Side-chain replacements in a minibinder for a bacterial N-acetylglutamate synthase

Target sequence: MQYDLEGKMFRLVSATSNGQVDENTIFKYHQNGIRVWAEYSGGAILVGHLVATQNHDGSLEMLYHHIAENNQIMYGKCHSIPSRNKDGKLRFEEHWEWLSGDCSQGQSTILEL

Starting binder sequence: MSKEQVKELIDMLIEILGFEDFEEMLEWYEKAEKGELSPAEKKELGFDDPFMKEVFKEFKKLQ

Modelled complex:
């Protein structure tokens, strides 16, 4: 699947209860070739950043990290699977794992604004 | 962070950021610290944020 993330913004649509991102968090994505990065903030997230690489099938392998409201530093890895809604907007199914805290796994969905 | 966590993070960063090895990544990180990268380049690599600085600091202790 092909796409260009440069300048696109995303929001959370759903997540398992062990996530810290909520619907008030905005992701600002960038892309240069297979290299992807984003900043995110809002809701419980003071400042967040991710770096990722795009696989041939369009999926992303990423490392994310952020500072939550209590100044807690959290980080993890994520495998993101792209799709498009019927209106053509990009959607990612996020399969993530905390590398900090309780090291639990979770899932979320983000949608292009 | 444990020694194993730091090593895993470094290995992931080398692959994700497209460097050949740790030595190349460290060279670029040190350029960022010296002010030799643009603000845009630092953001692309994540080299201007405290988490990345902590990861590199912790890895240097293991060398």
């Amino acid at each position: 699947m092909q796409y260009d993330l440069e300048g696109k913004m995303f929001r959370l649509v759903s997540a398992t209860s062990n996530g810290q991102v909520d619907e008030n968090t905005i992701f600002k994505y960038h892309q240069n070739g297979i290299r992807v990065w984003a900043e995110y903030s809002g809701g419980a997230i003071l400042v967040g950043h991710l770096v990722a690489t795009q696989n041939h099938d369009g999926s992303l392998e990423m490392l994310y990290h952020h500072i939550a409201e209590n100044n807690q530093i959290m980080y993890g890895k994520c495998h993101s699977i792209p799709s498009r809604n019927k209106d053509g907007k990009l959607r990612f199914e996020e399969h993530w794992e905390w590398l900090s805290g309780d090291c639990s796994q979770g899932q979320s969905t983000i949608l292009e604004l | 962070m444990s020694k194993e966590q730091v090593k895993e993070l470094i290995d992931m960063l080398i692959e994700i950021l497209g460097f050949e090895d740790f030595e190349e990544m460290l060279e670029w990180y040190e350029k960022a610290e010296k002010g030799e990268l643009s603000p845009a380049e630092k953001k692309e690599l994540g080299f201007d944020d405290p988490f990345m600085k902590e990861v590199f600091k912790e890895f240097k202790k293991l060398q």

The target is a bacterial N-acetylglutamate synthase, or possibly one domain of it, and the site lies mostly on its strands. Target residues Val51, Ala52, Met62 and Leu63 form a nonpolar center. Around it are the target's Trp37, His49, His65 and Tyr75, the positively charged Arg35 and Lys77, and Leu99 in a loop.

The 63-residue binder lays its first helix across the center through Leu9, Met12, Leu13, Ile16 and Leu17. Its third helix, the following loop and its fourth helix meet the surrounding residues. Each variant is made from the best design so far, called the working design, and compared with it. All structures and outcomes here are computed predictions that no measurement has verified.

1. If we swap in Met12Val, does the binder hold the target any differently? Yes, it is predicted to lose much of its hold. Met12, in the binder's first helix, rests against target Leu63 and Lys77, and with valine the binder has no reliable placement. A short, branched side chain probably cannot match methionine's reach, and it also suits a helix less well. The working design keeps Met12.

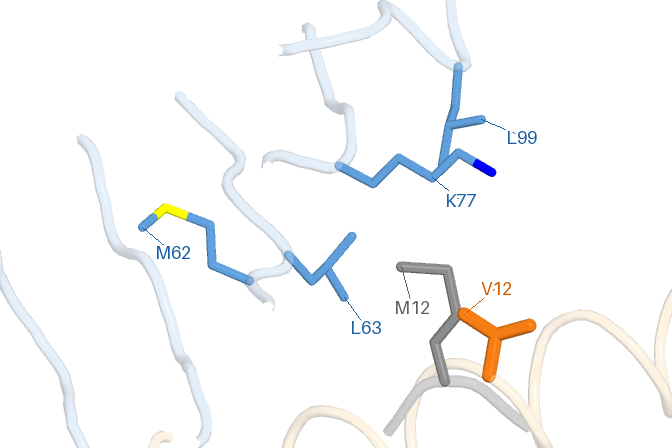
Met12Val is overlaid near target Met62, Leu63, Lys77 and Leu99, with the old side chain gray, the new one orange and target residues blue. Each close-up shows one of several predicted models, with close polar atoms joined by dashes; a bond that most other predictions lack is treated as absent in the text.

2. Should we worry that Ile16Gly might harm binding? Yes, binding is predicted to worsen greatly. The binder's Ile16 extends from the first helix onto target Val51, Ala52, Met62 and Leu63, whereas the glycine variant finds no convincing position. Removing the side chain likely uncovers this nonpolar center and loosens the helix, and Ile16 stays.

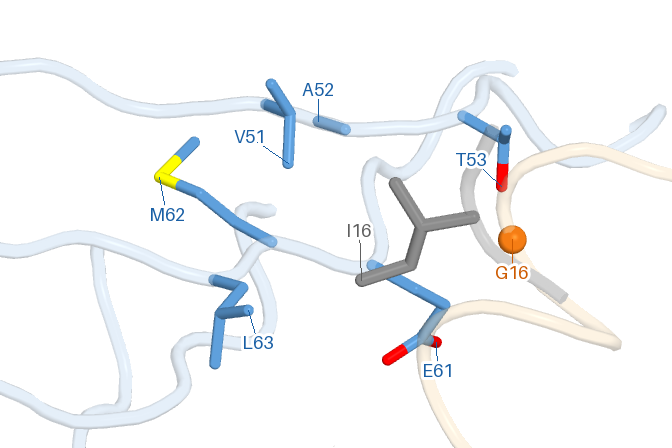
Ile16Gly is shown with target Val51, Ala52, Met62 and Leu63.

3. Does the Asp49Tyr variant gain or lose affinity compared with the working design? It loses a great deal of predicted affinity. Asp49, in a binder loop, lies against target His65. Tyrosine makes no lasting contact with the target, and the binder docks differently. The bulky ring may not fit the original arrangement, so the loop keeps its aspartate.

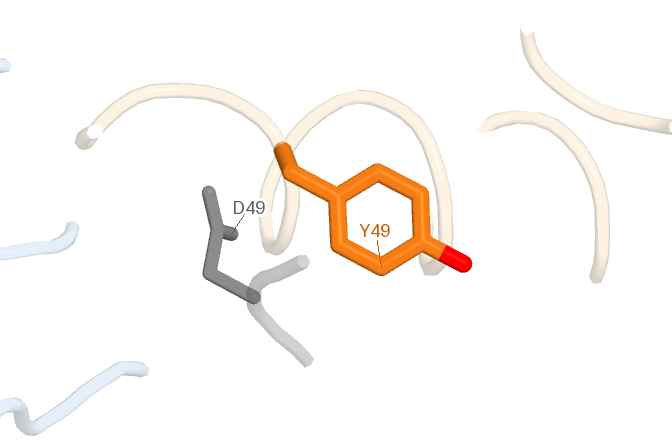
Asp49Tyr is shown in an overlay of the two binders, with no target residue near enough to draw.

4. In which direction does Leu45Gln push binding? Steeply downward, according to the prediction. Leu45, in the binder's third helix, only grazes target Arg35 and Val51, yet glutamine leaves the complex poorly defined. Such light contacts do not explain so large a loss, though leucine may help hold the binder's own helices together. Leu45 is retained.

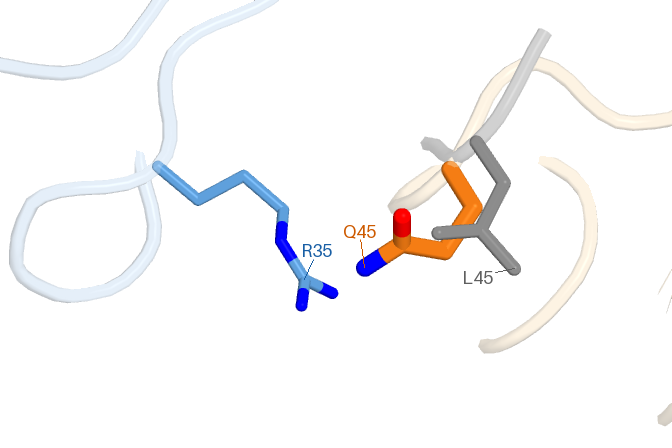
Leu45Gln is overlaid beside target Arg35.

5. Is binding diminished in the Leu17Tyr variant? Yes, modelled binding is greatly diminished. Leu17, in the binder's first helix, touches target Val51 while its backbone forms a hydrogen bond with target Arg35. With tyrosine, no dependable binding arrangement emerges. The larger, hydroxyl-tipped ring may crowd a space suited to leucine, and the replacement is dropped.

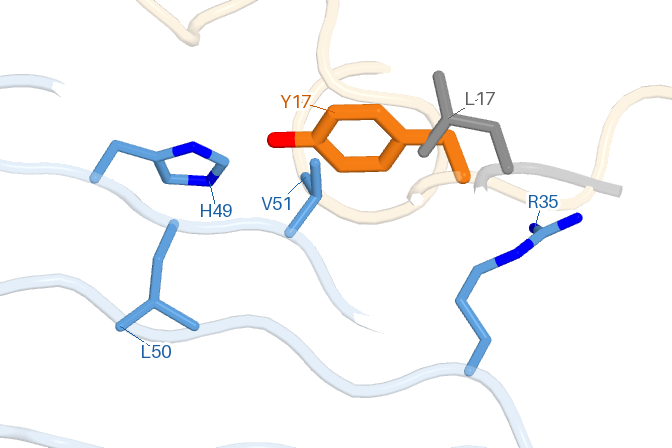
Leu17Tyr is overlaid near target Arg35, His49, Leu50 and Val51.

6. What happens to binding when the binder carries Glu8Ile? It is expected to deteriorate sharply. Glu8, in the binder's first helix, forms a salt bridge with target Lys77. Isoleucine has no charge to offer, and the variant cannot be placed with confidence. The charge pair may help align the helix on the target, and Glu8 remains.

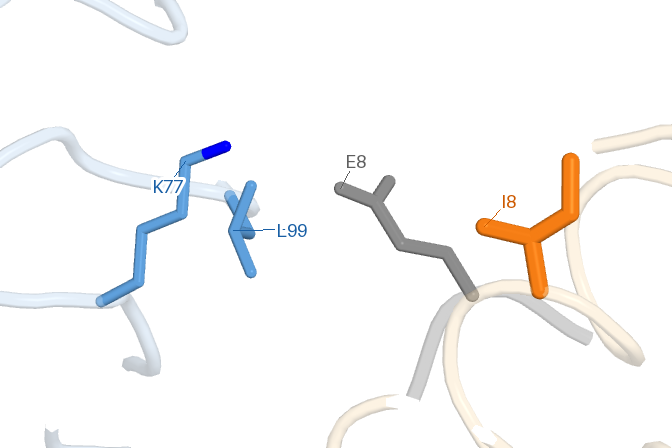
Glu8Ile is overlaid near target Lys77 and Leu99.

7. With Leu17Asp swapped in, does the binder's hold change? Yes, its predicted hold is far weaker. Leucine covers target Val51, while the aspartate variant has no settled position. Target Arg35 is nearby, but any attraction to it probably fails to repay the cost of burying a charge. Together with the tyrosine result, this suggests a need for a medium-sized nonpolar side chain, and the binder keeps Leu17.

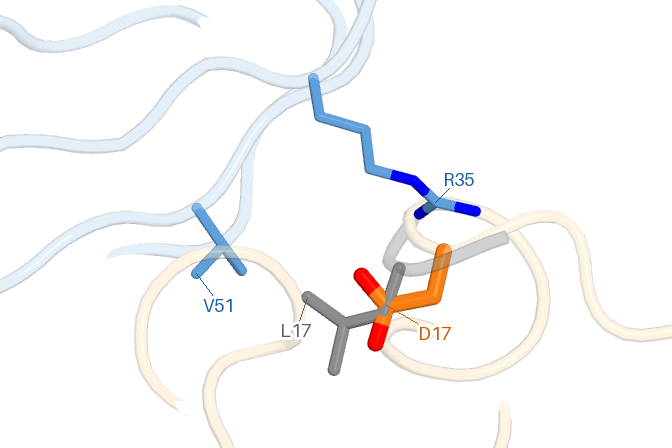
Leu17Asp is shown with target Arg35 and Val51.

8. Is there reason to fear that Ile16Glu spoils binding? Yes, binding is predicted to become much worse. Isoleucine's fit against target Val51, Ala52, Met62 and Leu63 gives way to an uncertain complex. A carboxylate would have to shed water to lie on that nonpolar patch, likely with little in return. The working design is unchanged.

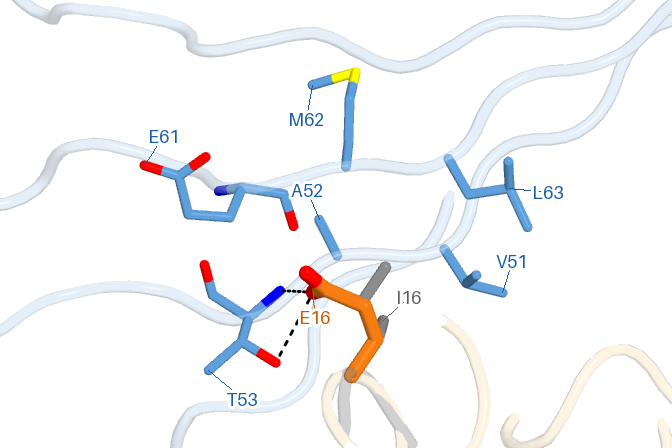
Ile16Glu is shown among target Val51, Thr53, Glu61 and Leu63.

9. Is affinity gained or lost with Ile16His? Computed affinity falls a long way. Where isoleucine sits on the target's nonpolar center, histidine yields no trustworthy docking. Its flat, polar ring is probably a poor match in both shape and chemistry, and the variant is set aside.

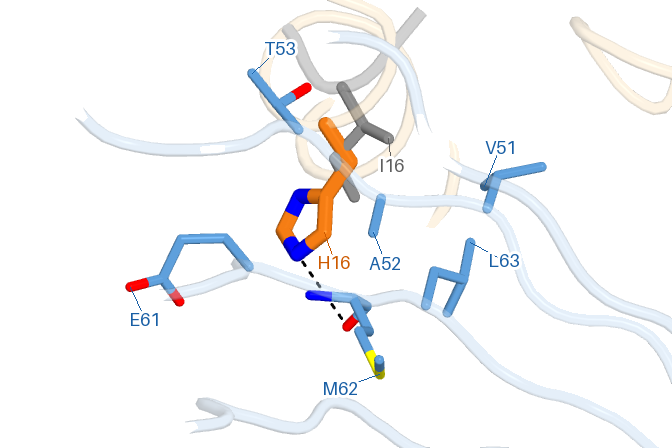
Ile16His is shown with target Val51, Ala52, Met62 and Leu63.

10. Which way does Ile16Phe move binding? Far downward in the prediction. Phenylalanine is nonpolar too, yet it does not reproduce isoleucine's contacts around target Val51 and Leu63 in any reliable arrangement. This suggests that size and shape matter here as well as hydrophobicity. The binder retains Ile16.

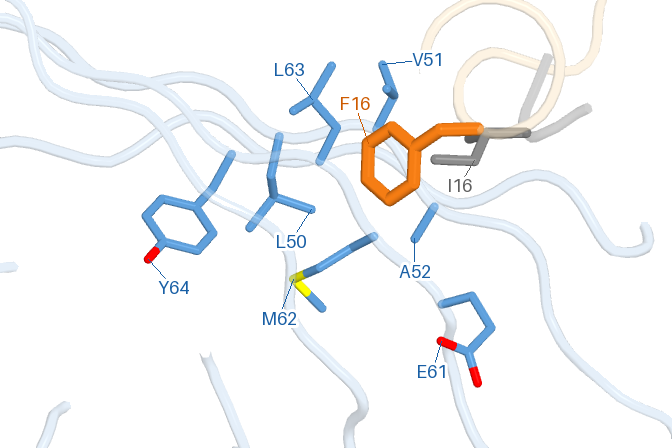
Ile16Phe is overlaid near target Leu50, Val51, Met62, Leu63 and Tyr64.

11. Does Phe51Asn diminish binding? Yes, predicted binding is severely diminished. Phe51, in the binder's fourth helix, leans on the rings of target His65 and Tyr75. With asparagine, the binder's position becomes uncertain. A small polar amide presumably cannot supply the broad surface those rings rest against, and Phe51 stays.

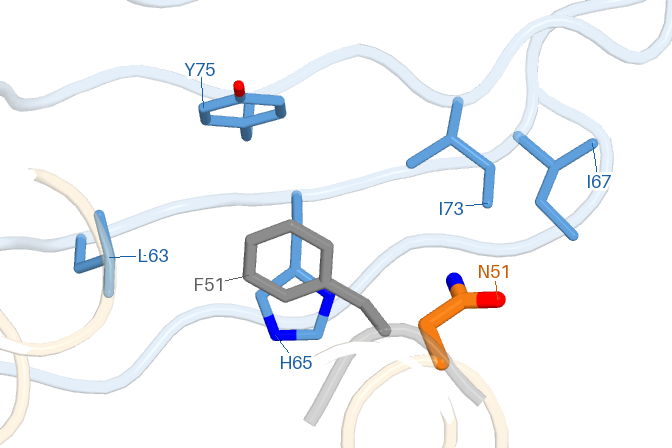
Phe51Asn is shown with target Leu63, His65, Ile73 and Tyr75.

12. What becomes of binding when the binder carries Glu44Ile? It is predicted to deteriorate greatly. Glu44, in the binder's third helix, lies against target Arg35 and Trp37 and forms a salt bridge with the arginine. Isoleucine keeps only the Trp37 contact, and the bridge from binder Glu8 to target Lys77 also disappears. The backbone of binder Ile16 gains a hydrogen bond to target Thr53, and binder Phe51 reaches target Ile73, but these apparently cannot make up for the lost charge pairs. Glu44 is kept.

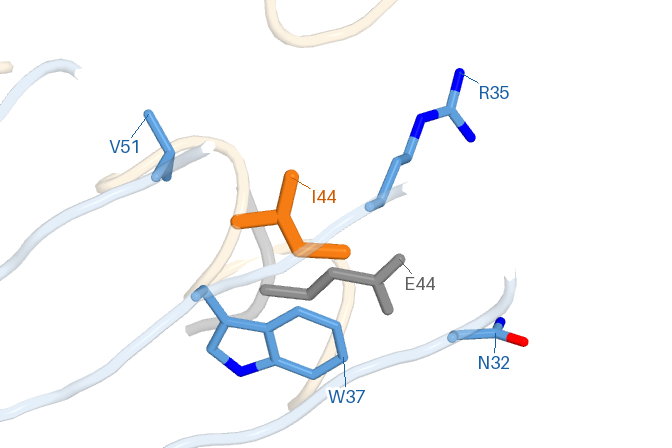
Glu44Ile is shown with target Asn32, Arg35, Trp37 and Val51.

13. If we swap in Leu13Ala, does the binder grip any differently? Yes, its modelled grip is much poorer. Leu13, in the binder's first helix, presses on target Leu63, which alanine scarcely reaches. Binder Phe51 again picks up target Ile73, and binder Glu8 again loses its bridge to target Lys77. Thinner packing at the center may unsettle the helix, and Leu13 remains.

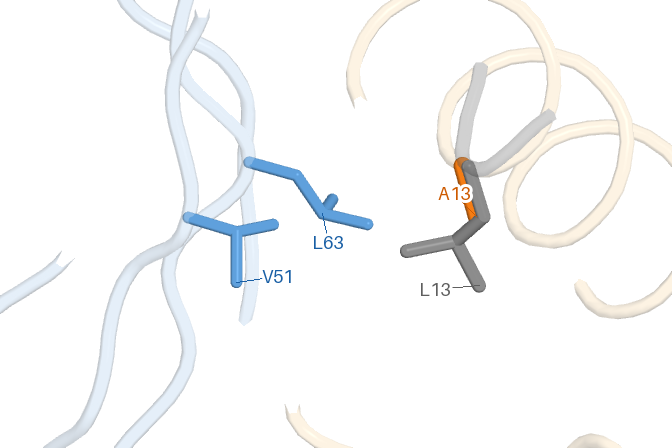
Leu13Ala is shown with target Val51 and Leu63.

14. Should Ile16Gln make us worry about binding? Yes, a large loss is predicted. Isoleucine's contacts with the target's nonpolar center give way to no well-defined complex. Glutamine is neutral, so charge alone is unlikely to explain the earlier glutamate result. The glycine, glutamate, histidine, phenylalanine and glutamine variants all point to a need for a compact nonpolar side chain, and Ile16 stays.

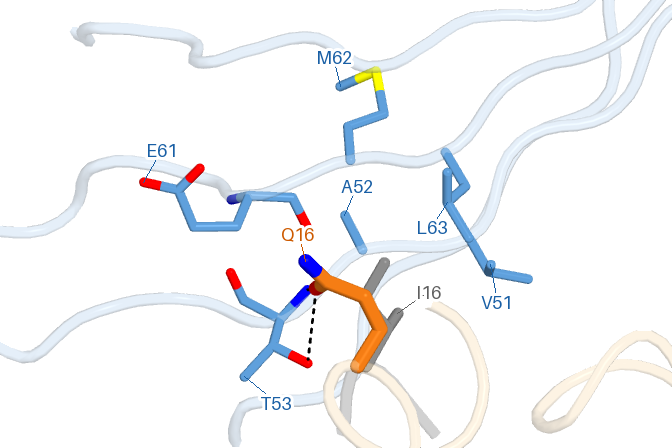
Ile16Gln is shown among target Val51, Thr53, Glu61 and Leu63.

15. Does the Lys43Trp variant gain or lose affinity against the working design? It gains predicted affinity. Lys43, in the binder's third helix, contributes only a backbone hydrogen bond to target His49. Tryptophan instead lies against target His30, Trp37 and Glu39 and forms a hydrogen bond with Glu39. Its indole offers both a wide surface and a hydrogen-bond donor, which likely explains the gain. Elsewhere, binder Phe51 meets target Ile73, and binder Asp49 stops packing against target His65. This variant becomes the working design.

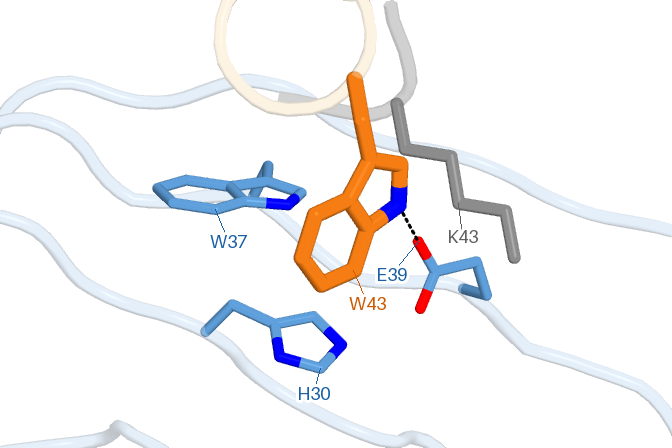
Lys43Trp is shown with target His30, Trp37 and Glu39.

16. In which direction does Asp49Glu push binding? Upward, by prediction. In the working design, the binder's loop residue Asp49 now touches target His49 and forms a hydrogen bond with target His65. Glutamate gives up that bond but rests against both histidines, while binder Trp43 loses its packing against target Glu39. The extra methylene may improve the loop's reach while preserving its charge, without tyrosine's bulk. The working design now carries Lys43Trp/Asp49Glu.

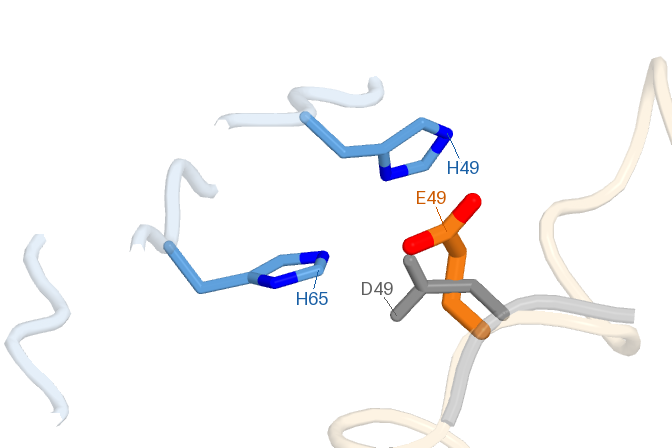
Asp49Glu is shown with target His49 and His65.

17. Is binding diminished when Glu8Ile is made in this working design? Yes, computed binding is heavily diminished. The salt bridge to target Lys77 is gone, and the binder sits differently, with Ile8 against target Ile34, Arg35 and Thr53. These contacts belong to another arrangement and do not add to the original interface. The charge pair seems to matter in both backgrounds, and Glu8 is retained.

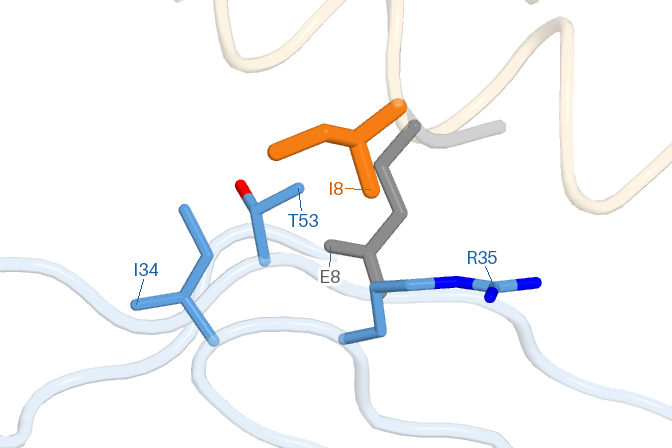
Glu8Ile is shown in an overlay of the two binders near target Ile34, Arg35 and Thr53.

18. What happens to binding when the binder carries Glu49Gly? It is expected to deteriorate badly. Glutamate lies against target His49 and His65, whereas glycine keeps no consistent contact and the binder shifts. Binder Gln5 loses its hydrogen bond to the backbone of target Leu99, and binder Glu44 loses its hydrogen bond and packing with target Asn32. A missing side chain and a more flexible loop may together disturb distant contacts. Glu49 stays.

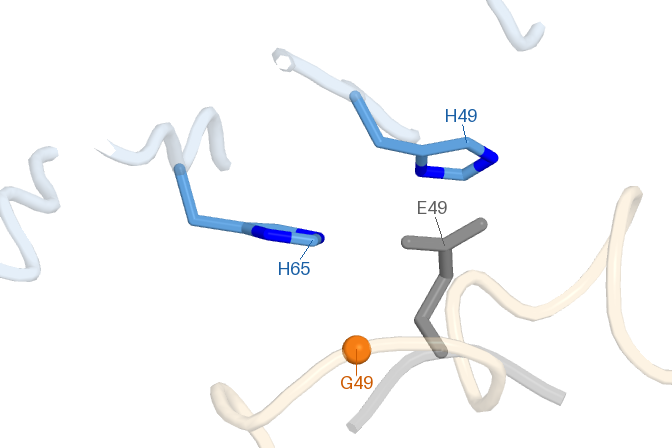
Glu49Gly is shown with target His49 and His65.

The best design overall is Lys43Trp/Asp49Glu. It is predicted to bind far better than the starting binder, and its interface is modelled with confidence.

Final binder sequence: MSKEQVKELIDMLIEILGFEDFEEMLEWYEKAEKGELSPAEKWELGFDEPFMKEVFKEFKKLQ

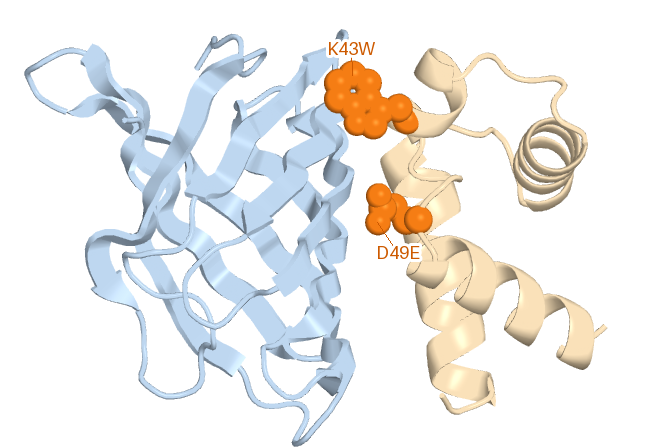
The whole final complex is shown with the target pale blue, the binder pale orange and the Lys43Trp/Asp49Glu side chains as orange spheres.

What does this target want from a binder? The predictions favor a helix with closely fitting nonpolar side chains over target Val51, Ala52, Met62 and Leu63. Binder Ile16 sits at the center, supported by Met12, Leu13 and Leu17, and by Leu9, which no variant tests. They also favor acidic residues on either side, with binder Glu8 paired to target Lys77 and binder Glu44 to target Arg35.

Around that center, the predictions favor rings against the target's rings: binder Trp43 on target His30 and Trp37, with a hydrogen bond to target Glu39, and binder Phe51 on target His65 and Tyr75. Of the residues tried at binder position 49, glutamate fares best, reaching target His49 and His65. Leucine is preferred to glutamine at binder position 45, despite its modest contact with the target.

The predictions argue against shortening the central nonpolar side chains or exchanging them for polar, charged or bulky aromatic ones. They also disfavor trading either salt bridge for a nonpolar residue, replacing the ring at binder position 51 with a small polar group, and putting glycine or tyrosine at binder position 49.